The target, a DinB-like domain-containing protein from Algoriphagus: MEEANRIKSLFAKQFDGKPWLGVNFTEKLQEVTPEMAAYKITPDTNSIWEILNHIIGWREVVLQGFPQNGYITPSHNYLHPVENTSYLEWEHTLVRLKDSQQDWTEFFETLDESIFDQPFGDKPYTYYELMLGILHHDIYHLGQISLLIKLIPKRLK

The starting minibinder, 63 residues long: MSRSLREAVRRVEDDLAAEGGIPPSDPNATSAERRAFYDAVVEWGYRNGKEDAAIEVLREFRQ

Computed backbone of the complex, before any changes:
């Protein structure tokens, strides 16, 4: 219970609070318009929007996998191409991200810490490592998003 | 929120309630019910040419 609360706190701080790293997720995303989000630096790089879809997809599938001790990594890796780049579709994406954050917060509030050291199905890591992995995944991709914002042409900002 | 926006939200919520759903602001709303509401708002916005209003609704519930 106490460790679950510490993980919840770190996850919340990184999302919309004051994390040690200084930049929270929602604050950084306020800099991003749908045009910026859809822009690809090269055809082979992921856009901010694709990275965000990837974050949301992994947050959802990992959480859904806890009761079943497993998940399947799809071939698309949640890097769905963005075909509709309207402001409404961008707002919908942001709402899905916030909703995934609420789901994870509720999970941490109710989880039983006895699962922490248990292997997660057939994966080479424990439940504890997987939960911290979601936090690390957010941070890793926030770094990529921050860099992409700097690389996107000024005319799109 | 404008009167027309509140009416649109109420209509979407009423449609969801008729199918057994509950509003996303309800503390008992499931993740699926919240997503169904957001999907319905988006569809309403596109179908009715009210994208700006739909954006305002989603922003309200994102806060």
């Amino acid at each position: 219970m106490e460790e679950a609360n510490r993980i919840k706190s770190l996850f919340a701080k990184q999302f919309d609070g004051k994390p040690w790293l200084g930049v929270n997720f929602t604050e950084k995303l306020q800099e991003v318009t749908p045009e910026m989000a859809a822009y690809k630096i090269t055809p082979d790089t992921n856009s901010i929007w694709e990275i965000l879809n990837h974050i949301i997809g992994w947050r959802e599938v990992v959480l859904q996998g806890f009761p079943q001790n497993g998940y399947i990594t799809p071939s698309h890796n949640y890097l769905h191409p963005v075909e509709n780049t309207s402001y409404l579709e961008w707002e919908h994406t942001l709402v899905r991200l916030k909703d995934s954050q609420q789901d994870w917060t509720e999970f941490f509030e109710t989880l039983d810490e006895s699962i922490f050291d248990q292997p997660f199905g057939d994966k080479p890591y424990t439940y504890y490592e997987l939960m911290l992995g979601i936090l690390h995944h957010d941070i890793y991709h926030l770094g990529q998003i921050s860099l992409l914002i700097k690389l996107i042409p000024k005319r799109l900002k | 929120m404008s009167r027309s926006l509140r009416e649109a939200v109420r209509r979407v919520e009423d449609d969801l309630a008729a199918e057994g759903g509950i509003p996303p602001s309800d503390p008992n709303a499931t993740s699926a019910e919240r997503r169904a509401f957001y999907d319905a708002v988006v569809e309403w916005g596109y179908r009715n040419g009210k994208e700006d209003a739909a954006i305002e609704v989603l922003r309200e519930f994102r806060q």

The site is mostly helical. The target's L88, H92 and V95 offer a packing surface, bordered by acidic E89 and E91, with another acidic patch at E60, D99 and D103. The binder meets it with helices 2 and 3. All structures and binding effects here are predicted by computation, and none is measured in a laboratory. Each design is made from, and compared with, the working design, the best so far.

A54, in the binder's helix 3, rests against the target's L88. Is A54→V predicted to be better, worse or a tie?

Worse, by far, and no reliable binding arrangement emerges. Valine adds bulk and favors helices less than alanine, so the space beside L88 may be too tight for it.

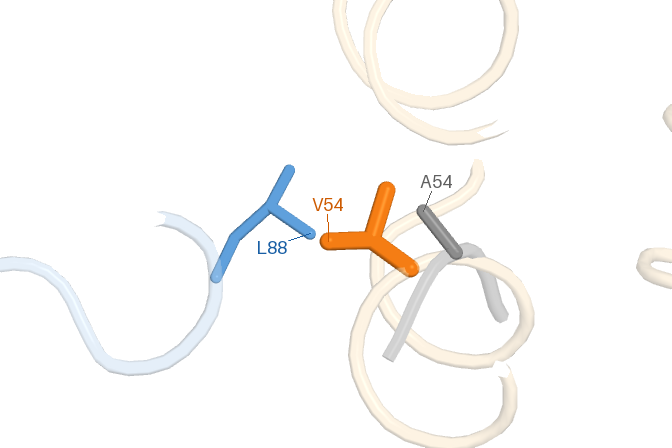
A54→V overlaid on the earlier pose near L88, with the old side chain gray, the new one orange and target residues blue. Only one of the repeated predictions is pictured each time, with dashes for its possible hydrogen bonds; the text counts only contacts that most of the models share.

The binder's Y46, in helix 2, hydrogen-bonds to the target's N84, S86 and E89 and, like A54, touches L88. Its I55, in helix 3, lies against Y87, L88 and E91. Can one order Y46→N + A54→I + I55→Y without expecting to lose binding?

No, predicted binding drops sharply, and the binder cannot be placed with confidence. Crowding at position 54 would fit the valine result, but the substitutions are not separated here.

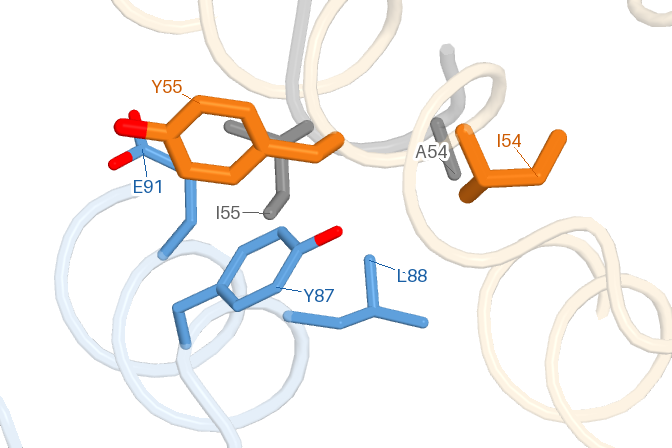
A54→I + I55→Y beside the target's Y87, L88 and E91.

E33, in the binder's helix 2, makes no lasting contact with the target. Is the target expected to be bound less tightly after E33→D?

No, more tightly in the prediction, and D33 enters the working design. It makes no lasting contact either. Elsewhere, the binder's Y46 gains packing against E89, while its S31 loses a hydrogen bond to D103. These shifts do not clearly explain the gain.

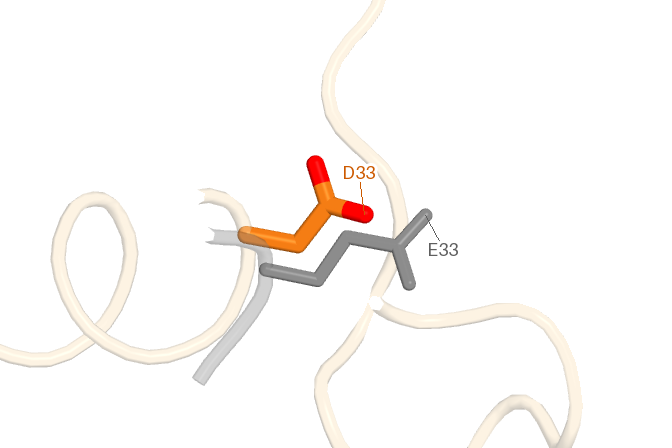
E33→D, with no target residue near enough to draw.

In helix 2, the binder's R35 touches the target's E60 and forms a salt bridge with D103, while its Y38 lies against V95 and D99. Its E51, in helix 3, touches L88. Is binding predicted to improve with R35→A + Y38→F + E51→V?

No, it is predicted to be far worse, with no dependable complex. Losing a charge pair, a hydroxyl and a helix-friendly glutamate could each contribute.

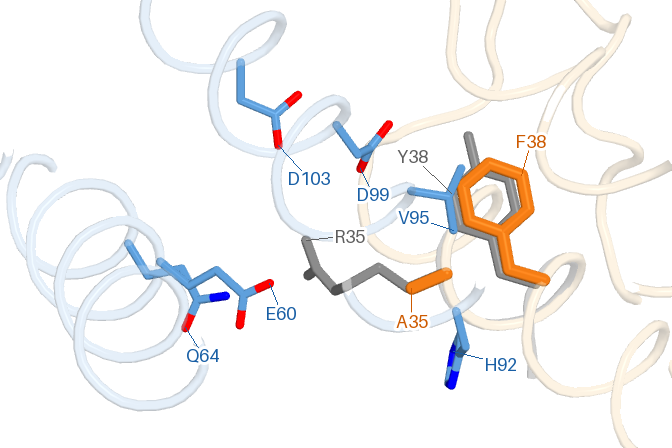
R35→A + Y38→F on the earlier pose, near the target's E60, V95, D99 and D103.

R59, in the binder's helix 3, lies against the target's E91 and forms a salt bridge with it. Which prediction fits R59→K: better, worse or tie?

A tie, so R59 stays. Lysine keeps the packing against E91 without the salt bridge, suggesting that this charge pair adds little.

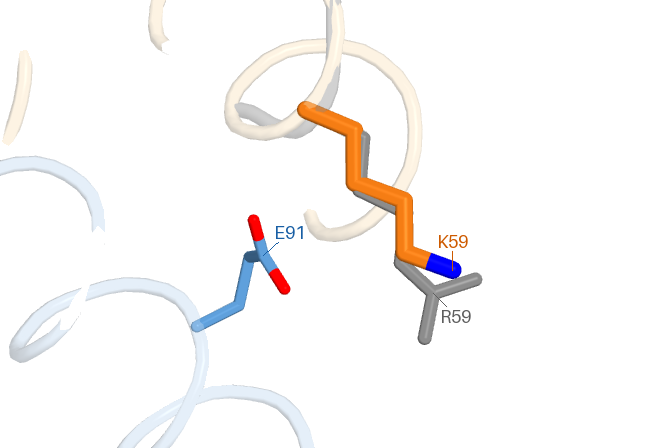
R59→K beside the target's E91.

F61, in the binder's helix 3, only grazes the target's V95. Can one order F61→H and expect to keep binding?

Yes, predicted binding holds steady, and the working design is unchanged. Histidine has no persistent target contact. The binder's R34 gains contact with Q102, while its Y46 loses packing against E89 and its R62 loses a backbone hydrogen bond to K98. Position 61 seems peripheral.

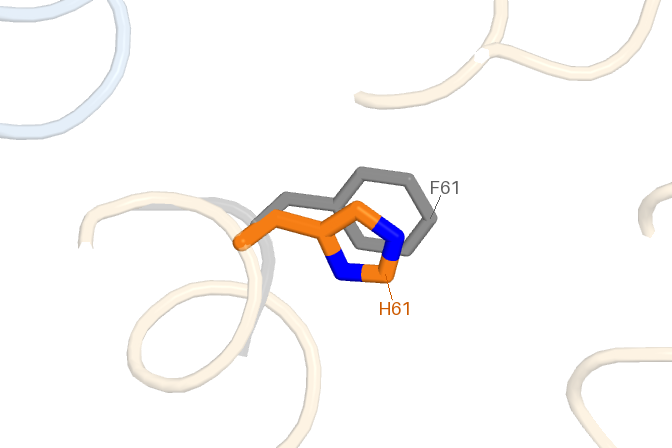
F61→H, with no target residue within drawing range.

The binder's I55 sits against the target's Y87, L88 and E91. Does the modelled hold on the target loosen after I55→Y alone?

No, it is predicted to be about equally tight, and I55 stays. Tyrosine touches Y87 and E91 but leaves L88. The binder's D52 gains a hydrogen bond to Y87 as its R59 loses the salt bridge to E91, perhaps an even trade. This points to Y46→N, A54→I or the combination as the cause of the earlier loss.

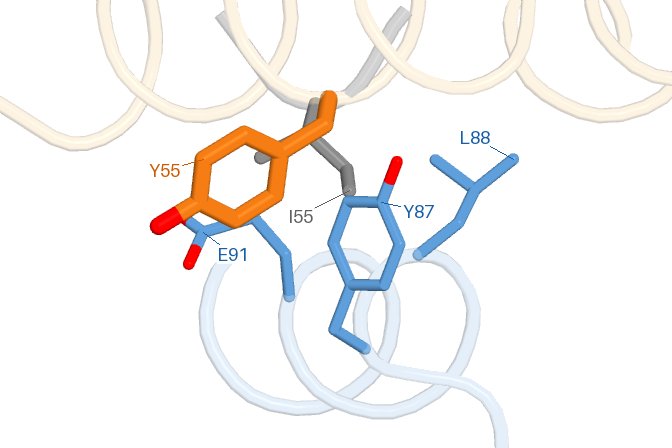
I55→Y beside the target's Y87, L88 and E91.

G21 lies in a binder loop, without regular target contact. Is the binder predicted to bind better with G21→K?

Yes, the prediction is better, and K21 joins the working design. Lysine also stays off the interface, although the binder's S31 regains its hydrogen bond to D103. Added positive charge might suit this acidic site from a distance, or the loop might stiffen, but the contacts establish neither.

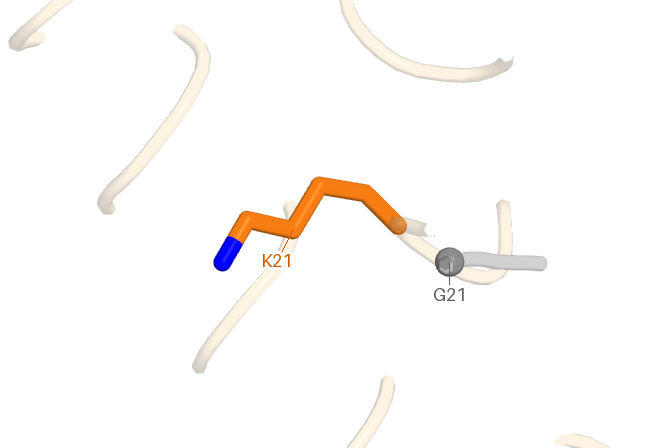
G21→K, with the old binder overlaid on the new pose and no target residue close enough to show.

In the working design, the binder's R35 now only brushes the target's E60, Q64 and D99. Does R35→Y compute as better, worse or a tie?

Worse, so R35 stays. Tyrosine hydrogen-bonds to E60 and lies against E60 and R96, and the binder's Y38 gains a hydrogen bond to D99. The added contacts do not explain the decline. Possibly a positive charge near the acidic patch is worth more than they are.

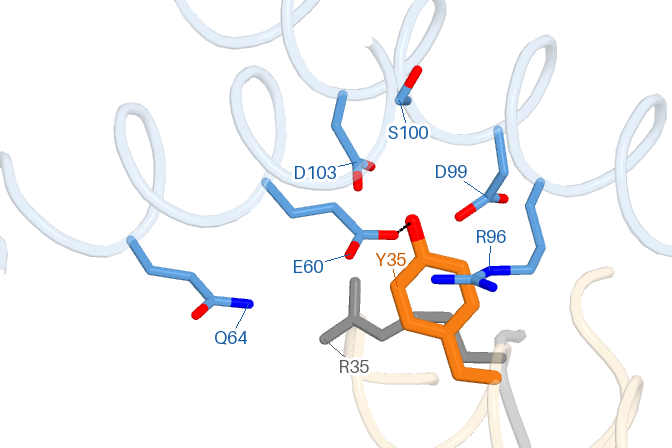
R35→Y among the target's E60, Q64, R96, D99 and D103.

The binder's E13, in helix 1, has no stable target contact, its R59 touches and pairs with E91, and its F61 skims V95. Can one order E13→Y + R59→Y + F61→H without expecting weaker binding?

Yes, binding is predicted to improve, and all three substitutions are carried forward. Y13 stays off the interface, Y59 rests on E91 without a salt bridge, and H61 lightly meets V95 and K98. F61→H alone ties in an earlier background, which hints at a role for the tyrosines, but none of the three can be credited individually.

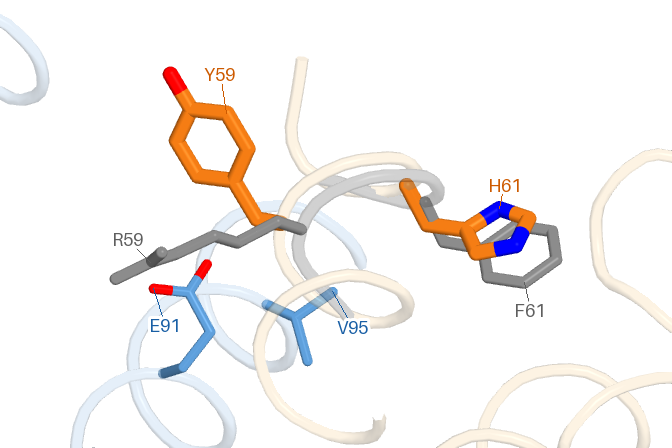
R59→Y + F61→H near the target's E91 and V95.

The binder's Y59 now rests on the target's E91. Is the target expected to be held less tightly after Y59→F?

No, about equally tightly in the model, and Y59 stays. Phenylalanine makes the same contact, so the hydroxyl appears dispensable.

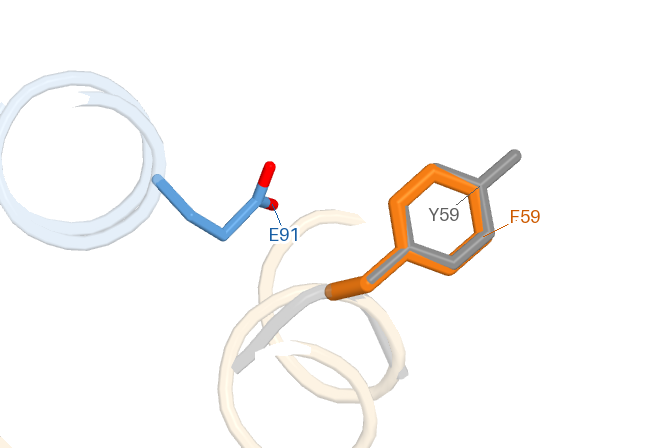
Y59→F beside the target's E91.

The binder's Y46 hydrogen-bonds to the target's N84, S86 and E89 and lies against L88 and E89. Is modelled binding better with Y46→V?

No, about the same, and Y46 is kept. Valine loses the hydrogen bonds and only just reaches L88. The contacts would suggest a loss, but exposed hydrogen bonds may bring little net benefit because water can satisfy the same groups.

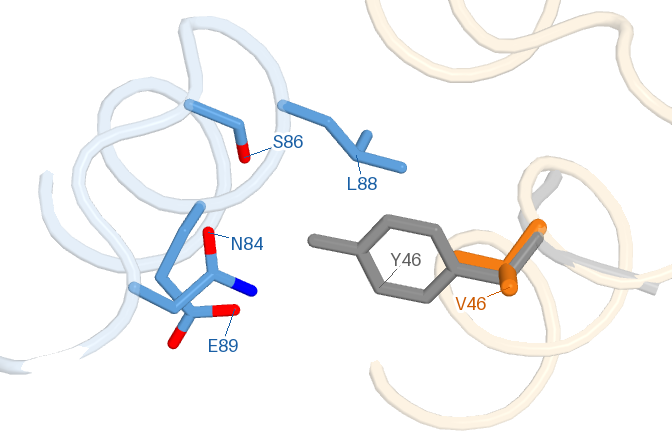
Y46→V near the target's N84, S86, L88 and E89.

Along helix 2, the binder's S31 hydrogen-bonds to the target's D103, its R34 forms salt bridges with D99 and D103 while touching D99 and Q102, and its V42 meets L88 and H92. Is the prediction for S31→M + R34→N + V42→F better, worse or a tie?

Much worse, with no trustworthy placement of the binder. Asparagine lacks arginine's charge and reach, methionine lacks serine's hydroxyl, and phenylalanine may be too large for valine's place. Any of these could be responsible.

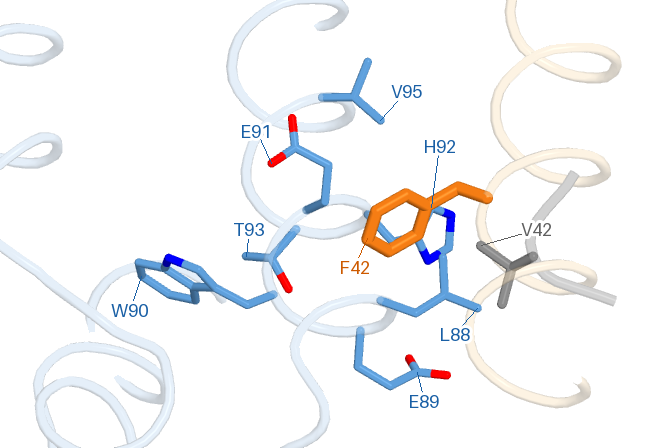
V42→F on the earlier pose, near the target's L88, E91, H92 and V95.

The binder's R34 pairs with the target's D99 and D103, and its E51 touches L88. Its R62, in helix 3, forms a salt bridge with E91, lies along L94 and V95, and has a backbone hydrogen bond with K98. Can one order R34→L + E51→A + R62→N and expect binding to hold?

No, predicted binding falls steeply, and no convincing complex forms. Removing both arginines plausibly costs attraction to the acidic surface, though their shares cannot be separated from that of E51→A.

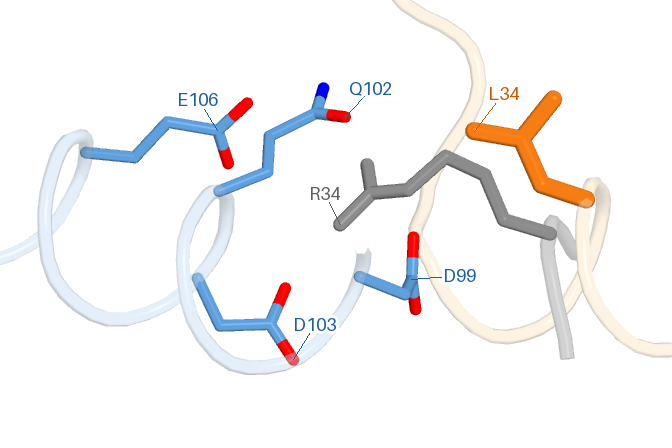
R34→L on the earlier pose, near the target's D99, Q102, D103 and E106.

L58, in the binder's helix 3, nestles against the target's E91 and H92. Is the target predicted to be bound less tightly after L58→S?

Yes, far less tightly, and the model no longer settles on a binding position. This substitution stands alone, so the loss belongs to position 58. Small, polar serine probably leaves a gap at the interface and may also weaken the helix.

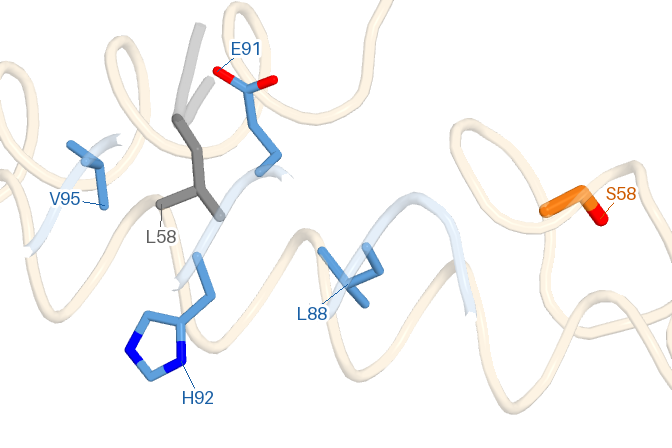
L58→S on the earlier pose, near the target's L88, E91, H92 and V95.

The binder's R34 bridges to the target's D99 and D103, its Y46 hydrogen-bonds to N84, S86 and E89, and its I55 touches Y87, L88 and E91. Is the binder expected to bind better with R34→N + Y46→Q + I55→P?

No, the prediction is far worse, leaving the bound arrangement uncertain. Positions 46 and 55 each tolerate another substitution, but proline may break helix 3, and the loss of R34's charge is again a suspect.

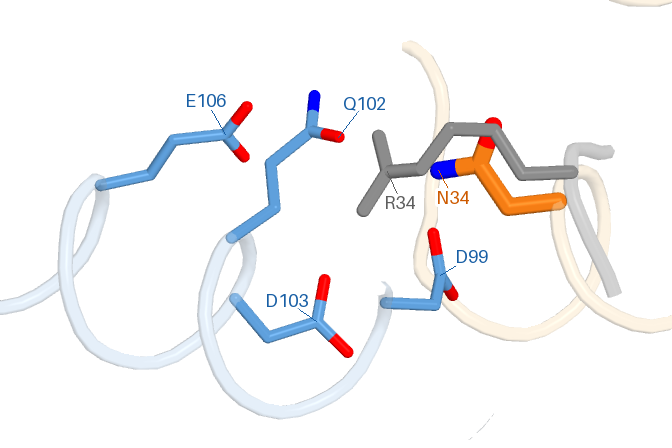
R34→N on the earlier pose, near the target's D99, Q102, D103 and E106.

The binder's E51 touches the target's L88, its L58 meets E91 and H92, and its R62 engages E91, L94, V95 and K98. Is E51→D + L58→I + R62→M predicted to be better, worse or a tie?

Worse by a wide margin, with no credible complex to inspect. Aspartate shortens the reach, isoleucine branches closer to the backbone, and methionine removes a charge. Modest changes may add up along one helix, although a single one could dominate.

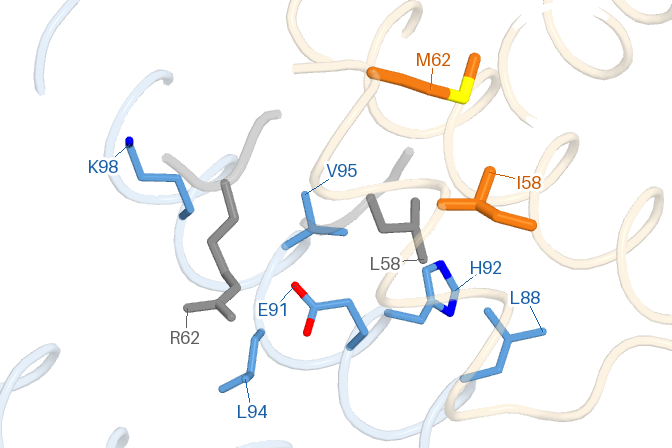
L58→I + R62→M on the earlier pose, near the target's E91, H92, L94, V95 and K98.

The best design overall carries E13→Y + G21→K + E33→D + R59→Y + F61→H. It is predicted to be far better than the start, and its interface is modelled with confidence.

Its sequence: MSRSLREAVRRVYDDLAAEGKIPPSDPNATSADRRAFYDAVVEWGYRNGKEDAAIEVLYEHRQ

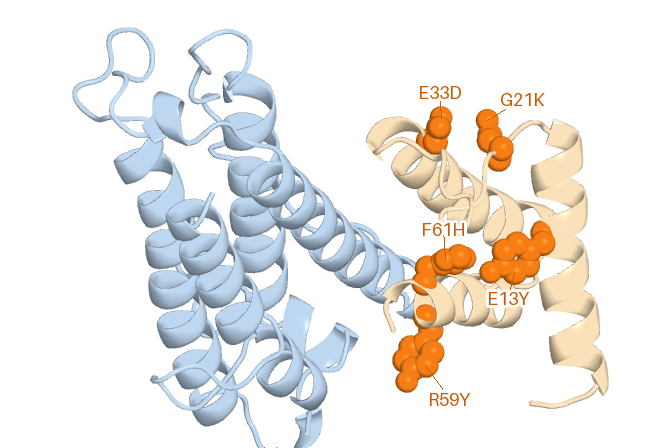
The whole final complex, with the target pale blue, the binder pale orange and side chains that differ from the start as orange spheres.

The predictions favor a binder whose helices 2 and 3 fit closely around the target's L88, E91, H92 and V95. The clearest preferences are a small alanine at binder position 54 and a hydrophobic leucine at 58. The binder's Y38, V42 and E51 also pack here and are sensible to keep, although they are only changed in combinations. Its D39 hydrogen-bonds to H92 and is untested.

The predictions also appear to favor long, positive side chains facing the acidic residues: the binder's R34 at D99 and D103, its R62 at E91, and its R35 near E60. Only R35 is tested alone. There is more freedom at 46, which accepts valine, at 55, which accepts tyrosine, at 59, where aromatic packing serves without a salt bridge, and at 61, which accepts histidine. D33 and K21 each improve predicted binding without steady target contact, so positions outside the interface deserve attention too.

The predictions argue against enlarging position 54, making 58 small and polar, or trading R35 for tyrosine. Less directly, they discourage removing the other interface arginines, adding bulk at 42 or putting proline into helix 3.